The target is ThiS from Bacillales, a small sulfur carrier protein of thiamine biosynthesis. The site spans part of its beta sheet, the adjoining loops and the glycine-rich C-terminal tail. All structures here are computed, so every effect on binding is a prediction, not a measurement.

Target sequence: MLQVHLNGKDTLLKEDCVTVDDLLADSPWNKEKILIELNGTVVRKEAYANTRLAEGDRIELVHFVGGG

Starting binder, a 90-residue minibinder: LNAMERAALFNRLANILQKLLDEGLGAVAEGVKQMEEIAKKLSPWYASVVERAISISRDYLDGKMSDADLRHNYRLFVEVFKKWARRELQ

Folding the sequences together gives this model.
Amino acid sequence: MLQVHLNGKDTLLKEDCVTVDDLLADSPWNKEKILIELNGTVVRKEAYANTRLAEGDRIELVHFVGGG
Amino acid sequence: LNAMERAALFNRLANILQKLLDEGLGAVAEGVKQMEEIAKKLSPWYASVVERAISISRDYLDGKMSDADLRHNYRLFVEVFKKWARRELQ
């Protein structure tokens, strides 16, 4: 189980959570309406499945609203 | 671009949106044009976020987003851009 900093909060990830895509899989978040930074670098949607998480990672997630 | 130049661009992005929040949403189209010019100067990482702000602004101009939702999203972008500027100057 990895411990990460999600939006400034220490968060323990499930054992099967390996990638950014795994992190989002159980969330209510619409992947088309989020912005994710991993350790200060934007992770584009196309890279979610190939972006692996590590112990101590800093994840900033911003969820936008509305739109069409 | 060096760190100071990047920080200046990030602060300009934040100021464009903050002015719209402070003075009203009448100039969103002008804000889009200004953001487009800045995005051309940024790396693909940063430019992709600016393009997201532009896309949201176009949804508003197309009648697909309420004033309240646009303001909410703009406040989020302002904080992101200000964070980037501060990080560059550390």

The binder presents helices 3 and 4 to a hydrophobic surface formed by target Leu35, Val42, Val62, Phe64 and Val65, with target Glu37 alongside. Each variant is made from and compared with the reference, the best design so far, which at first is the starting binder.

## Variant 1: position 87

The edit is arginine 87 to histidine, on binder helix 4, where the arginine forms a salt bridge with target Glu37 and rests against Gly40. Predicted affinity falls sharply. The modelled binder has no reliable placement on the target. Histidine is shorter and mostly neutral, so it probably cannot replace the charge pair.

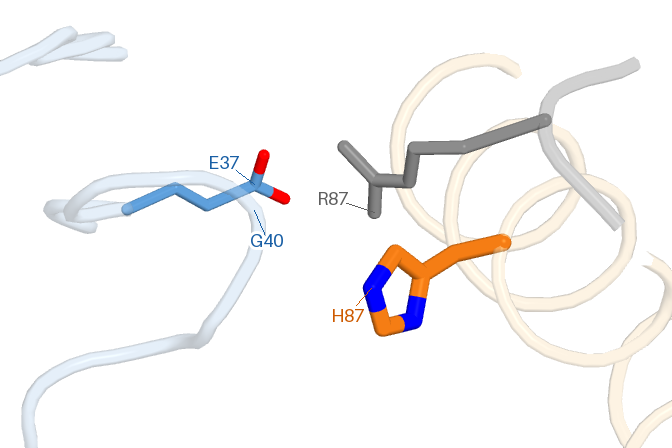
Arginine 87 to histidine beside target Glu37 and Gly40, with the old side chain gray, the new one orange and target residues blue. These views use one predicted model apiece and draw its polar contacts as dashes; the discussion ignores those that don't recur across predictions.

## Variant 2: position 76

Binder Leu76, on helix 4, lies against target Val62 and Phe64. Changing leucine 76 to valine brings a large fall in predicted affinity and leaves the binding mode uncertain. Valine is still hydrophobic, but it likely lacks the reach to fill this space, and its beta branching suits a helix less well.

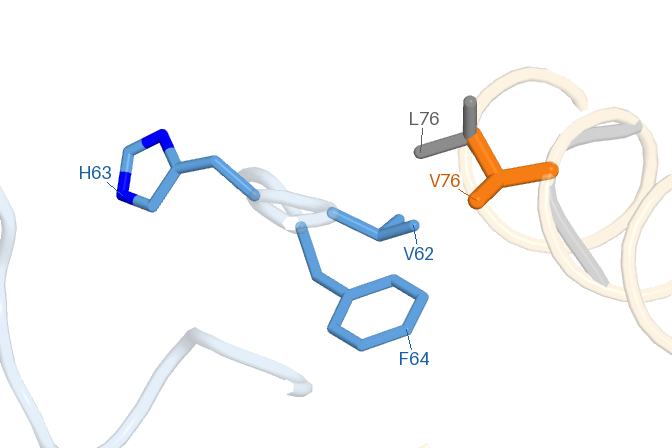
Leucine 76 to valine, laid onto the reference pose, with target Val62, His63 and Phe64.

## Variant 3: position 73

Next is asparagine 73 to tyrosine, also on helix 4. The asparagine touches target Phe64 and hydrogen bonds to the backbone of Val65. Predicted affinity falls steeply, and no well-defined complex emerges. A small amide fits close to an exposed backbone, whereas tyrosine probably carries its hydroxyl too far out to make the same bond.

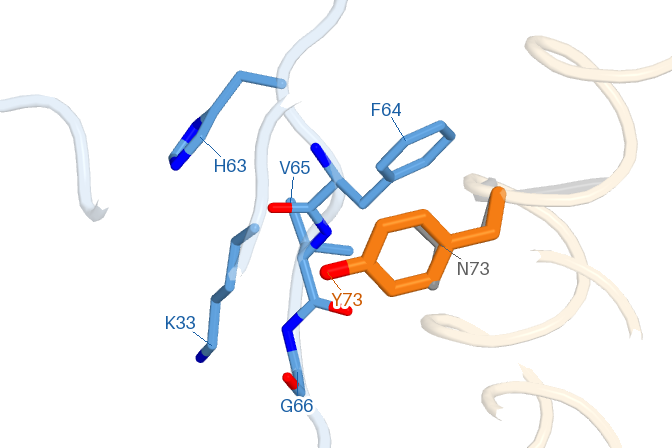
Asparagine 73 to tyrosine, overlaid on the reference pose, with target Lys33, His63, Phe64, Val65 and Gly66.

## Variant 4: position 69

One helical turn earlier, binder Asp69 meets Val65 and Gly66 of the target's tail. With the edit of aspartate 69 to isoleucine, predicted affinity falls a long way. The new contacts cannot be assigned with confidence. Although the neighbouring valine is hydrophobic, a small polar residue may be better suited to the tail's exposed backbone.

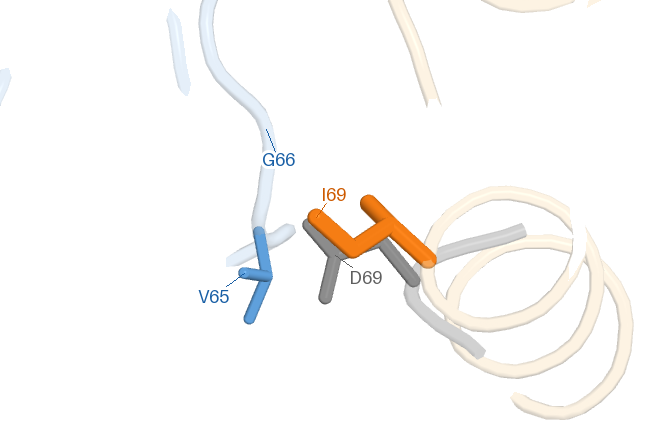
Aspartate 69 to isoleucine, with target Val65 and Gly66.

## Variant 5: position 73

Changing asparagine 73 to phenylalanine replaces the binder amide that contacts target Phe64 and bonds to the Val65 backbone. The result is a large fall in predicted affinity, without a dependable pose. Phenylalanine offers no side-chain hydrogen bond, and any aromatic contact with Phe64 apparently fails to compensate.

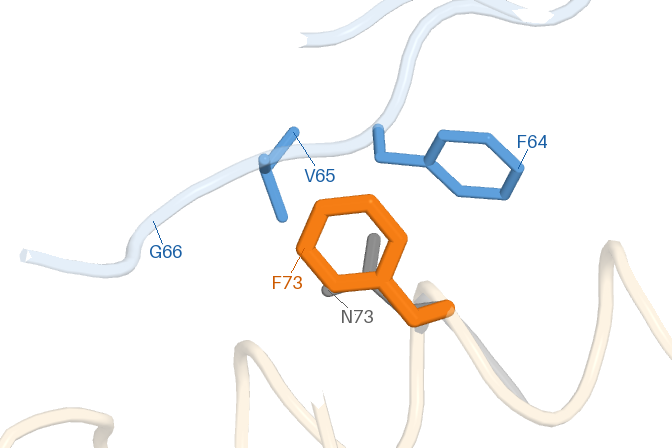
Asparagine 73 to phenylalanine, placed on the reference pose, with target Phe64, Val65 and Gly66.

## Variant 6: position 52

On helix 3, the edit is arginine 52 to proline. The arginine hydrogen bonds to the backbone of target Ile34. Predicted affinity falls, and the binder's placement becomes unclear. Proline cannot donate that bond and also lacks the backbone NH that a helix uses, so local distortion is a plausible contributor.

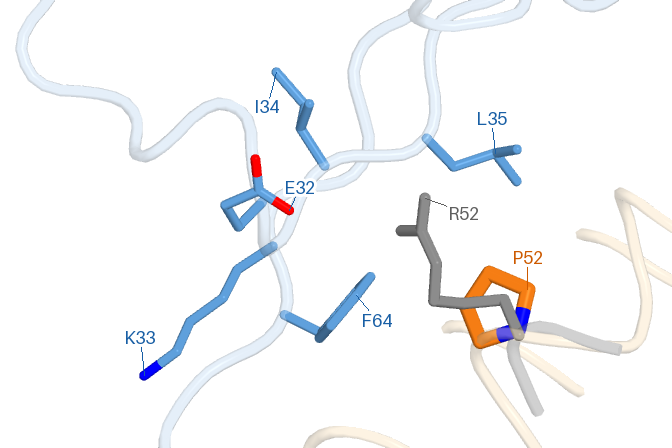
Arginine 52 to proline, with target Glu32, Lys33, Ile34, Leu35 and Phe64.

## Variant 7: position 52

The same binder residue, with its bond to the target Ile34 backbone, now changes from arginine 52 to tyrosine. Predicted affinity holds about level, and the reference keeps arginine. The tyrosine hydrogen bonds to the backbone of target Glu32 and leans against Lys33 and Phe64. These contacts seem to make up for the original one, suggesting that positive charge is dispensable here.

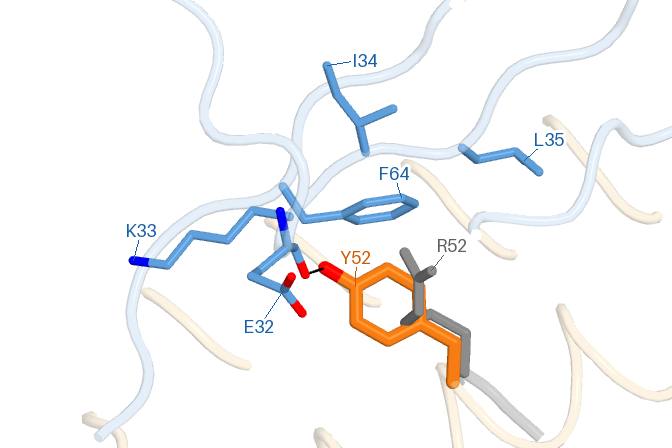
Arginine 52 to tyrosine, with target Glu32, Lys33, Ile34, Leu35 and Phe64.

## Variant 8: position 69

This variant changes aspartate 69 to proline, where the binder touches target Val65 and Gly66. There is a fall in predicted affinity. The complex is too uncertain to show why, though losing the polar group or constraining the helix backbone could each contribute.

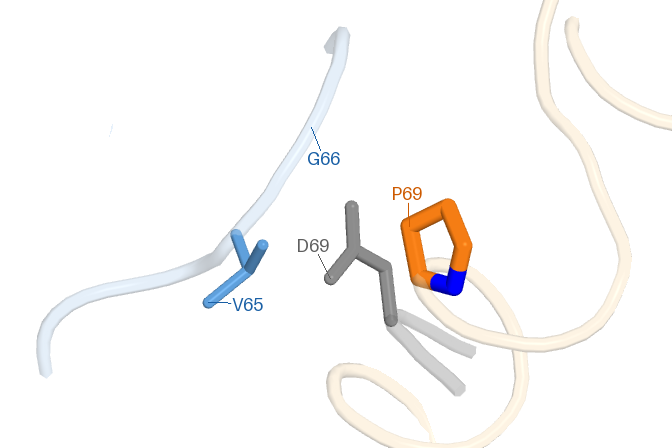
Aspartate 69 to proline, with target Val65 and Gly66.

## Variant 9: position 73

Binder Asn73 sits against target Phe64 and bonds to the Val65 backbone, and the edit is asparagine 73 to isoleucine. Predicted affinity falls heavily, with no trustworthy arrangement of the two chains. Isoleucine is much nearer asparagine's size than either aromatic residue, so the lost hydrogen bond looks a better common explanation than bulk alone.

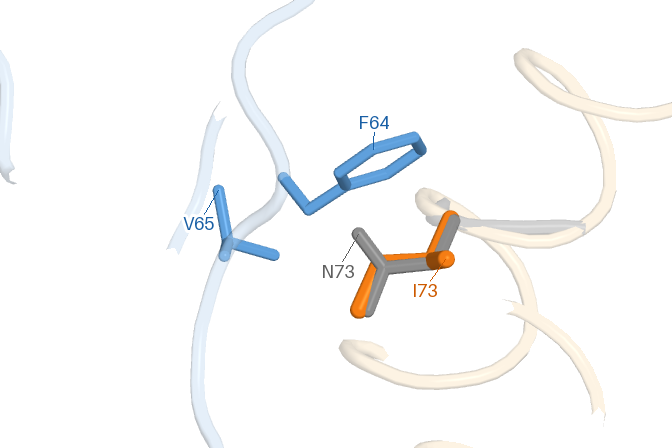
Asparagine 73 to isoleucine, superposed on the reference pose, with target Phe64 and Val65.

## Variant 10: position 84

On helix 4, binder Trp84 donates a hydrogen bond to target Glu37. Changing tryptophan 84 to tyrosine makes predicted affinity rise, and this variant becomes the reference. Tyr84 keeps the bond and also settles against the glutamate, although binder Arg87 loses its packing against target Gly40. The smaller ring probably presents its donor with a closer fit to Glu37.

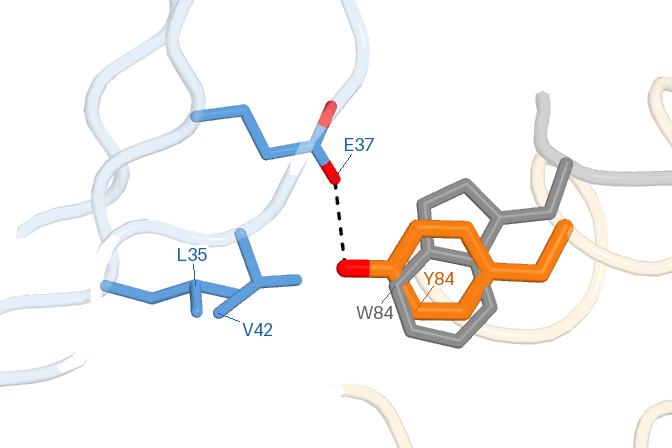
Tryptophan 84 to tyrosine, with target Leu35, Glu37 and Val42.

## Variant 11: position 84

The edit of tyrosine 84 to lysine replaces the ring that now touches and hydrogen bonds to target Glu37. Predicted affinity falls, so tyrosine stays. Lys84 makes a salt bridge with Glu37 and bonds to the backbone of target Gly40, and binder Trp45 gains contact with target Thr41. However, binder Lys83 switches its salt bridge from Glu37 to target Glu60, while binder Arg87 loses a bond to the Gly40 backbone and comes near target Arg58. Another positive charge seems to compete with its neighbours for the same partners.

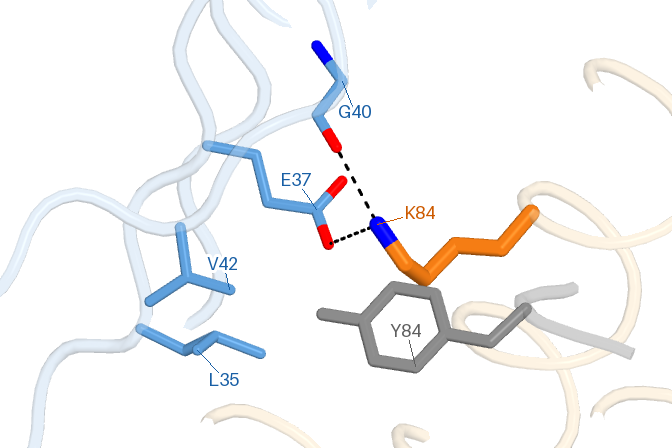
Tyrosine 84 to lysine, with target Leu35, Glu37, Gly40 and Val42.

## Variant 12: position 69

In the current reference, binder Asp69 contacts target Val65. On changing aspartate 69 to histidine, predicted affinity falls sharply, and the model gives no convincing binding mode. Histidine is polar, so polarity alone appears insufficient. Aspartate's small size or negative charge may matter, but its contacts do not settle which.

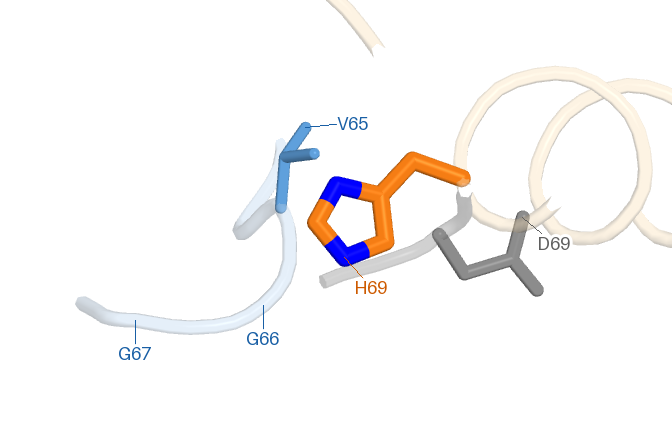
Aspartate 69 to histidine, with target Val65, Gly66 and Gly67.

## Variant 13: position 56

Binder Ile56 reaches from helix 3 to target Phe64, and the edit of isoleucine 56 to valine shortens it by one carbon. Predicted affinity falls. Val56 makes no consistent contact with the target, though binder Arg52 gains a hydrogen bond to the backbone of target Glu32. The missing carbon is probably what lets this position reach the phenyl ring.

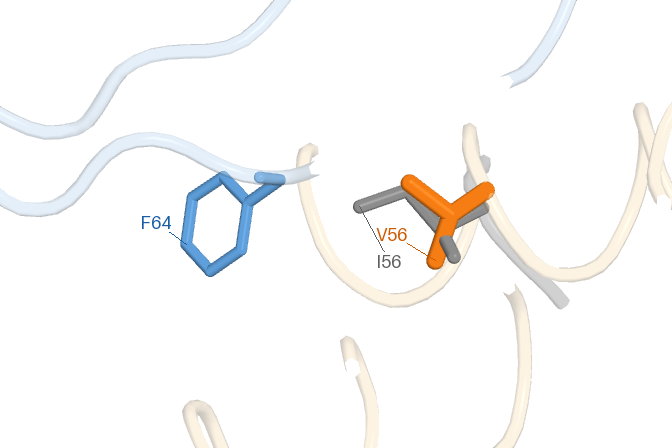
Isoleucine 56 to valine, with target Phe64.

## Variant 14: position 76

Here the edit is leucine 76 to aspartate, at the binder's contact with target Val62 and Phe64. A steep fall in predicted affinity follows, and the pose is unresolved. Burying a carboxylate against nonpolar side chains should be costly. Aspartate is also shorter than leucine, as valine is, so this position likely needs both length and hydrophobicity.

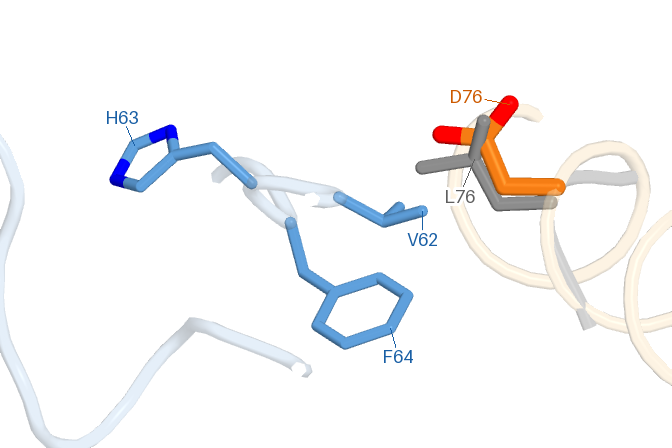
Leucine 76 to aspartate, with target Val62, His63 and Phe64.

## Variant 15: position 45

On helix 3 of the reference, Trp45 lies against target Val42. The edit is tryptophan 45 to glycine. Predicted affinity rises greatly, and the variant becomes the reference, carrying Gly45 with Tyr84. The glycine only grazes Val42, while binder Arg87 regains its packing against target Gly40. These small contact changes hardly explain so large a gain. Possibly the bulky indole hinders the helices from seating against the target.

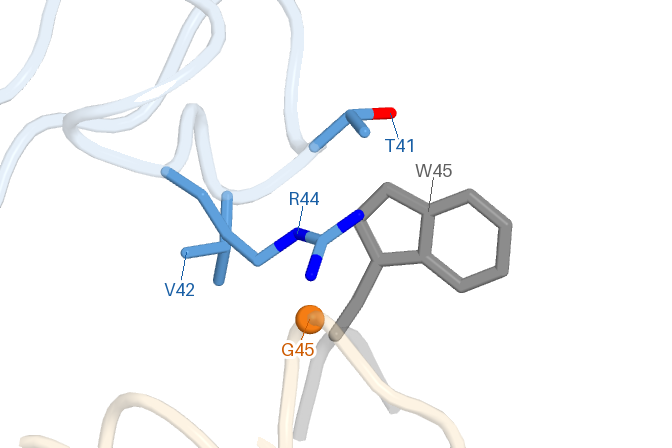
Tryptophan 45 to glycine, with target Thr41, Val42 and Arg44.

## Variant 16: position 80

Binder Val80, on helix 4, touches target Leu35. With valine 80 to phenylalanine, predicted affinity falls. The ring reaches target Val62 and Phe64 as well as Leu35, so the contacts alone do not account for the result. It may crowd a patch that binder Leu76 already covers.

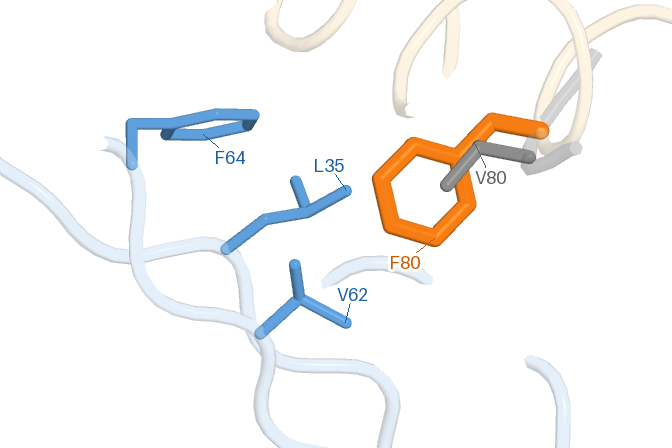
Valine 80 to phenylalanine, with target Leu35, Val62 and Phe64.

## Variant 17: position 80

At the same contact with target Leu35, the edit is valine 80 to proline. Predicted affinity falls far below that of the reference. Pro80 still touches Leu35, and binder Tyr46 gains contact with target Val42. Since the local contact survives, the likelier cost is strain from a proline within helix 4, which carries much of the interface.

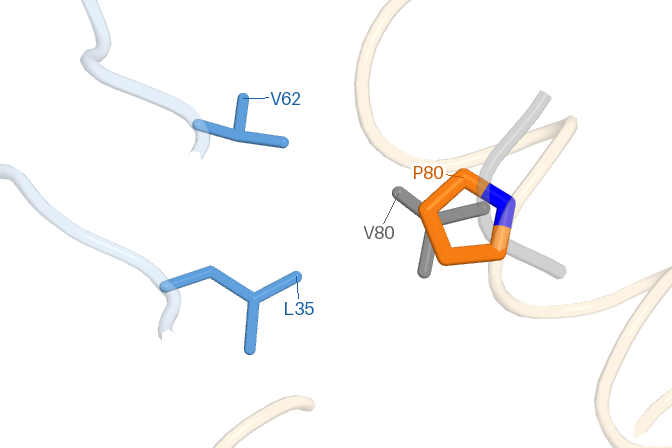
Valine 80 to proline, with target Leu35 and Val62.

## Variant 18: position 59

Binder Asp59, on helix 3, makes only glancing contact with target Gly67 and Gly68. The edit is aspartate 59 to glutamate. Predicted affinity rises, and the edit is carried forward. Glu59 forms a salt bridge with target Lys33 and a hydrogen bond to the Gly68 backbone. Binder Tyr46 and Ile56 also gain contacts with target Val42 and Lys33, respectively. The extra methylene probably brings the same charge within reach of its partners.

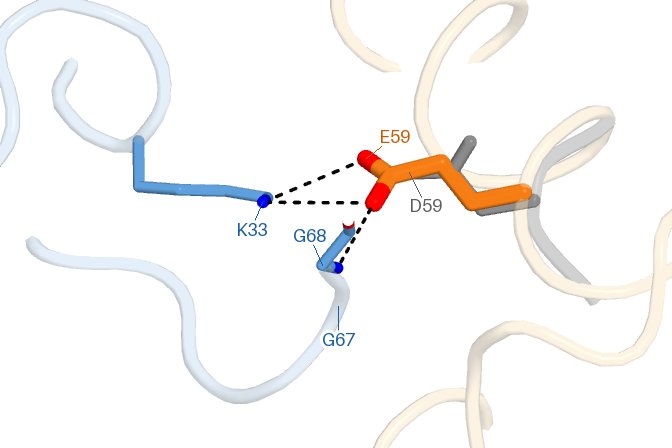
Aspartate 59 to glutamate, with target Lys33, Gly67 and Gly68.

## The final design

The best design is variant 18, which combines tryptophan 45 to glycine, aspartate 59 to glutamate and tryptophan 84 to tyrosine. Its predicted affinity is far above that of the start, and its interface is modelled with confidence.

Final sequence: LNAMERAALFNRLANILQKLLDEGLGAVAEGVKQMEEIAKKLSPGYASVVERAISISREYLDGKMSDADLRHNYRLFVEVFKKYARRELQ

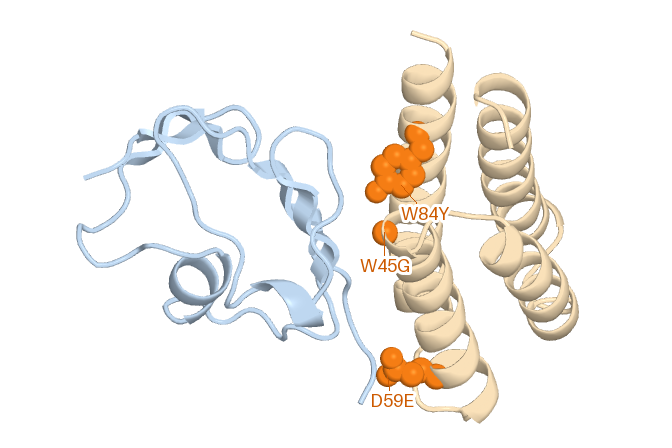
The whole final complex, with the target pale blue, the binder pale orange and side chains that differ from the start as orange spheres.

## What ThiS wants from a binder

The predictions favor a closely fitted hydrophobic centre. Binder Ile56, Leu76 and Phe77 gather around target Phe64, while binder Val49 and Val80 cover target Leu35. Size appears to matter in both directions, since valine seems too short at 56 and 76 and phenylalanine too large at 80. Val49 and Phe77 are supported only by their modelled contacts, as neither is varied.

Around that centre, the favored polar residues have the reach to meet particular partners. Along the target's tail, binder Asn73 bonds to the backbone, and both it and Asp69 outperform every replacement tried. Target Glu37 is best served by binder Lys83 and Arg87 with a neutral donor, Tyr84, between them, and target Lys33 by glutamate at binder position 59. Position 52 accepts arginine or tyrosine, each of which bonds to the target backbone.

The predictions disfavor tryptophan at binder position 45, where glycine does much better, as well as a carboxylate at 76, an added positive charge at 84, and proline at 52, 69 or 80.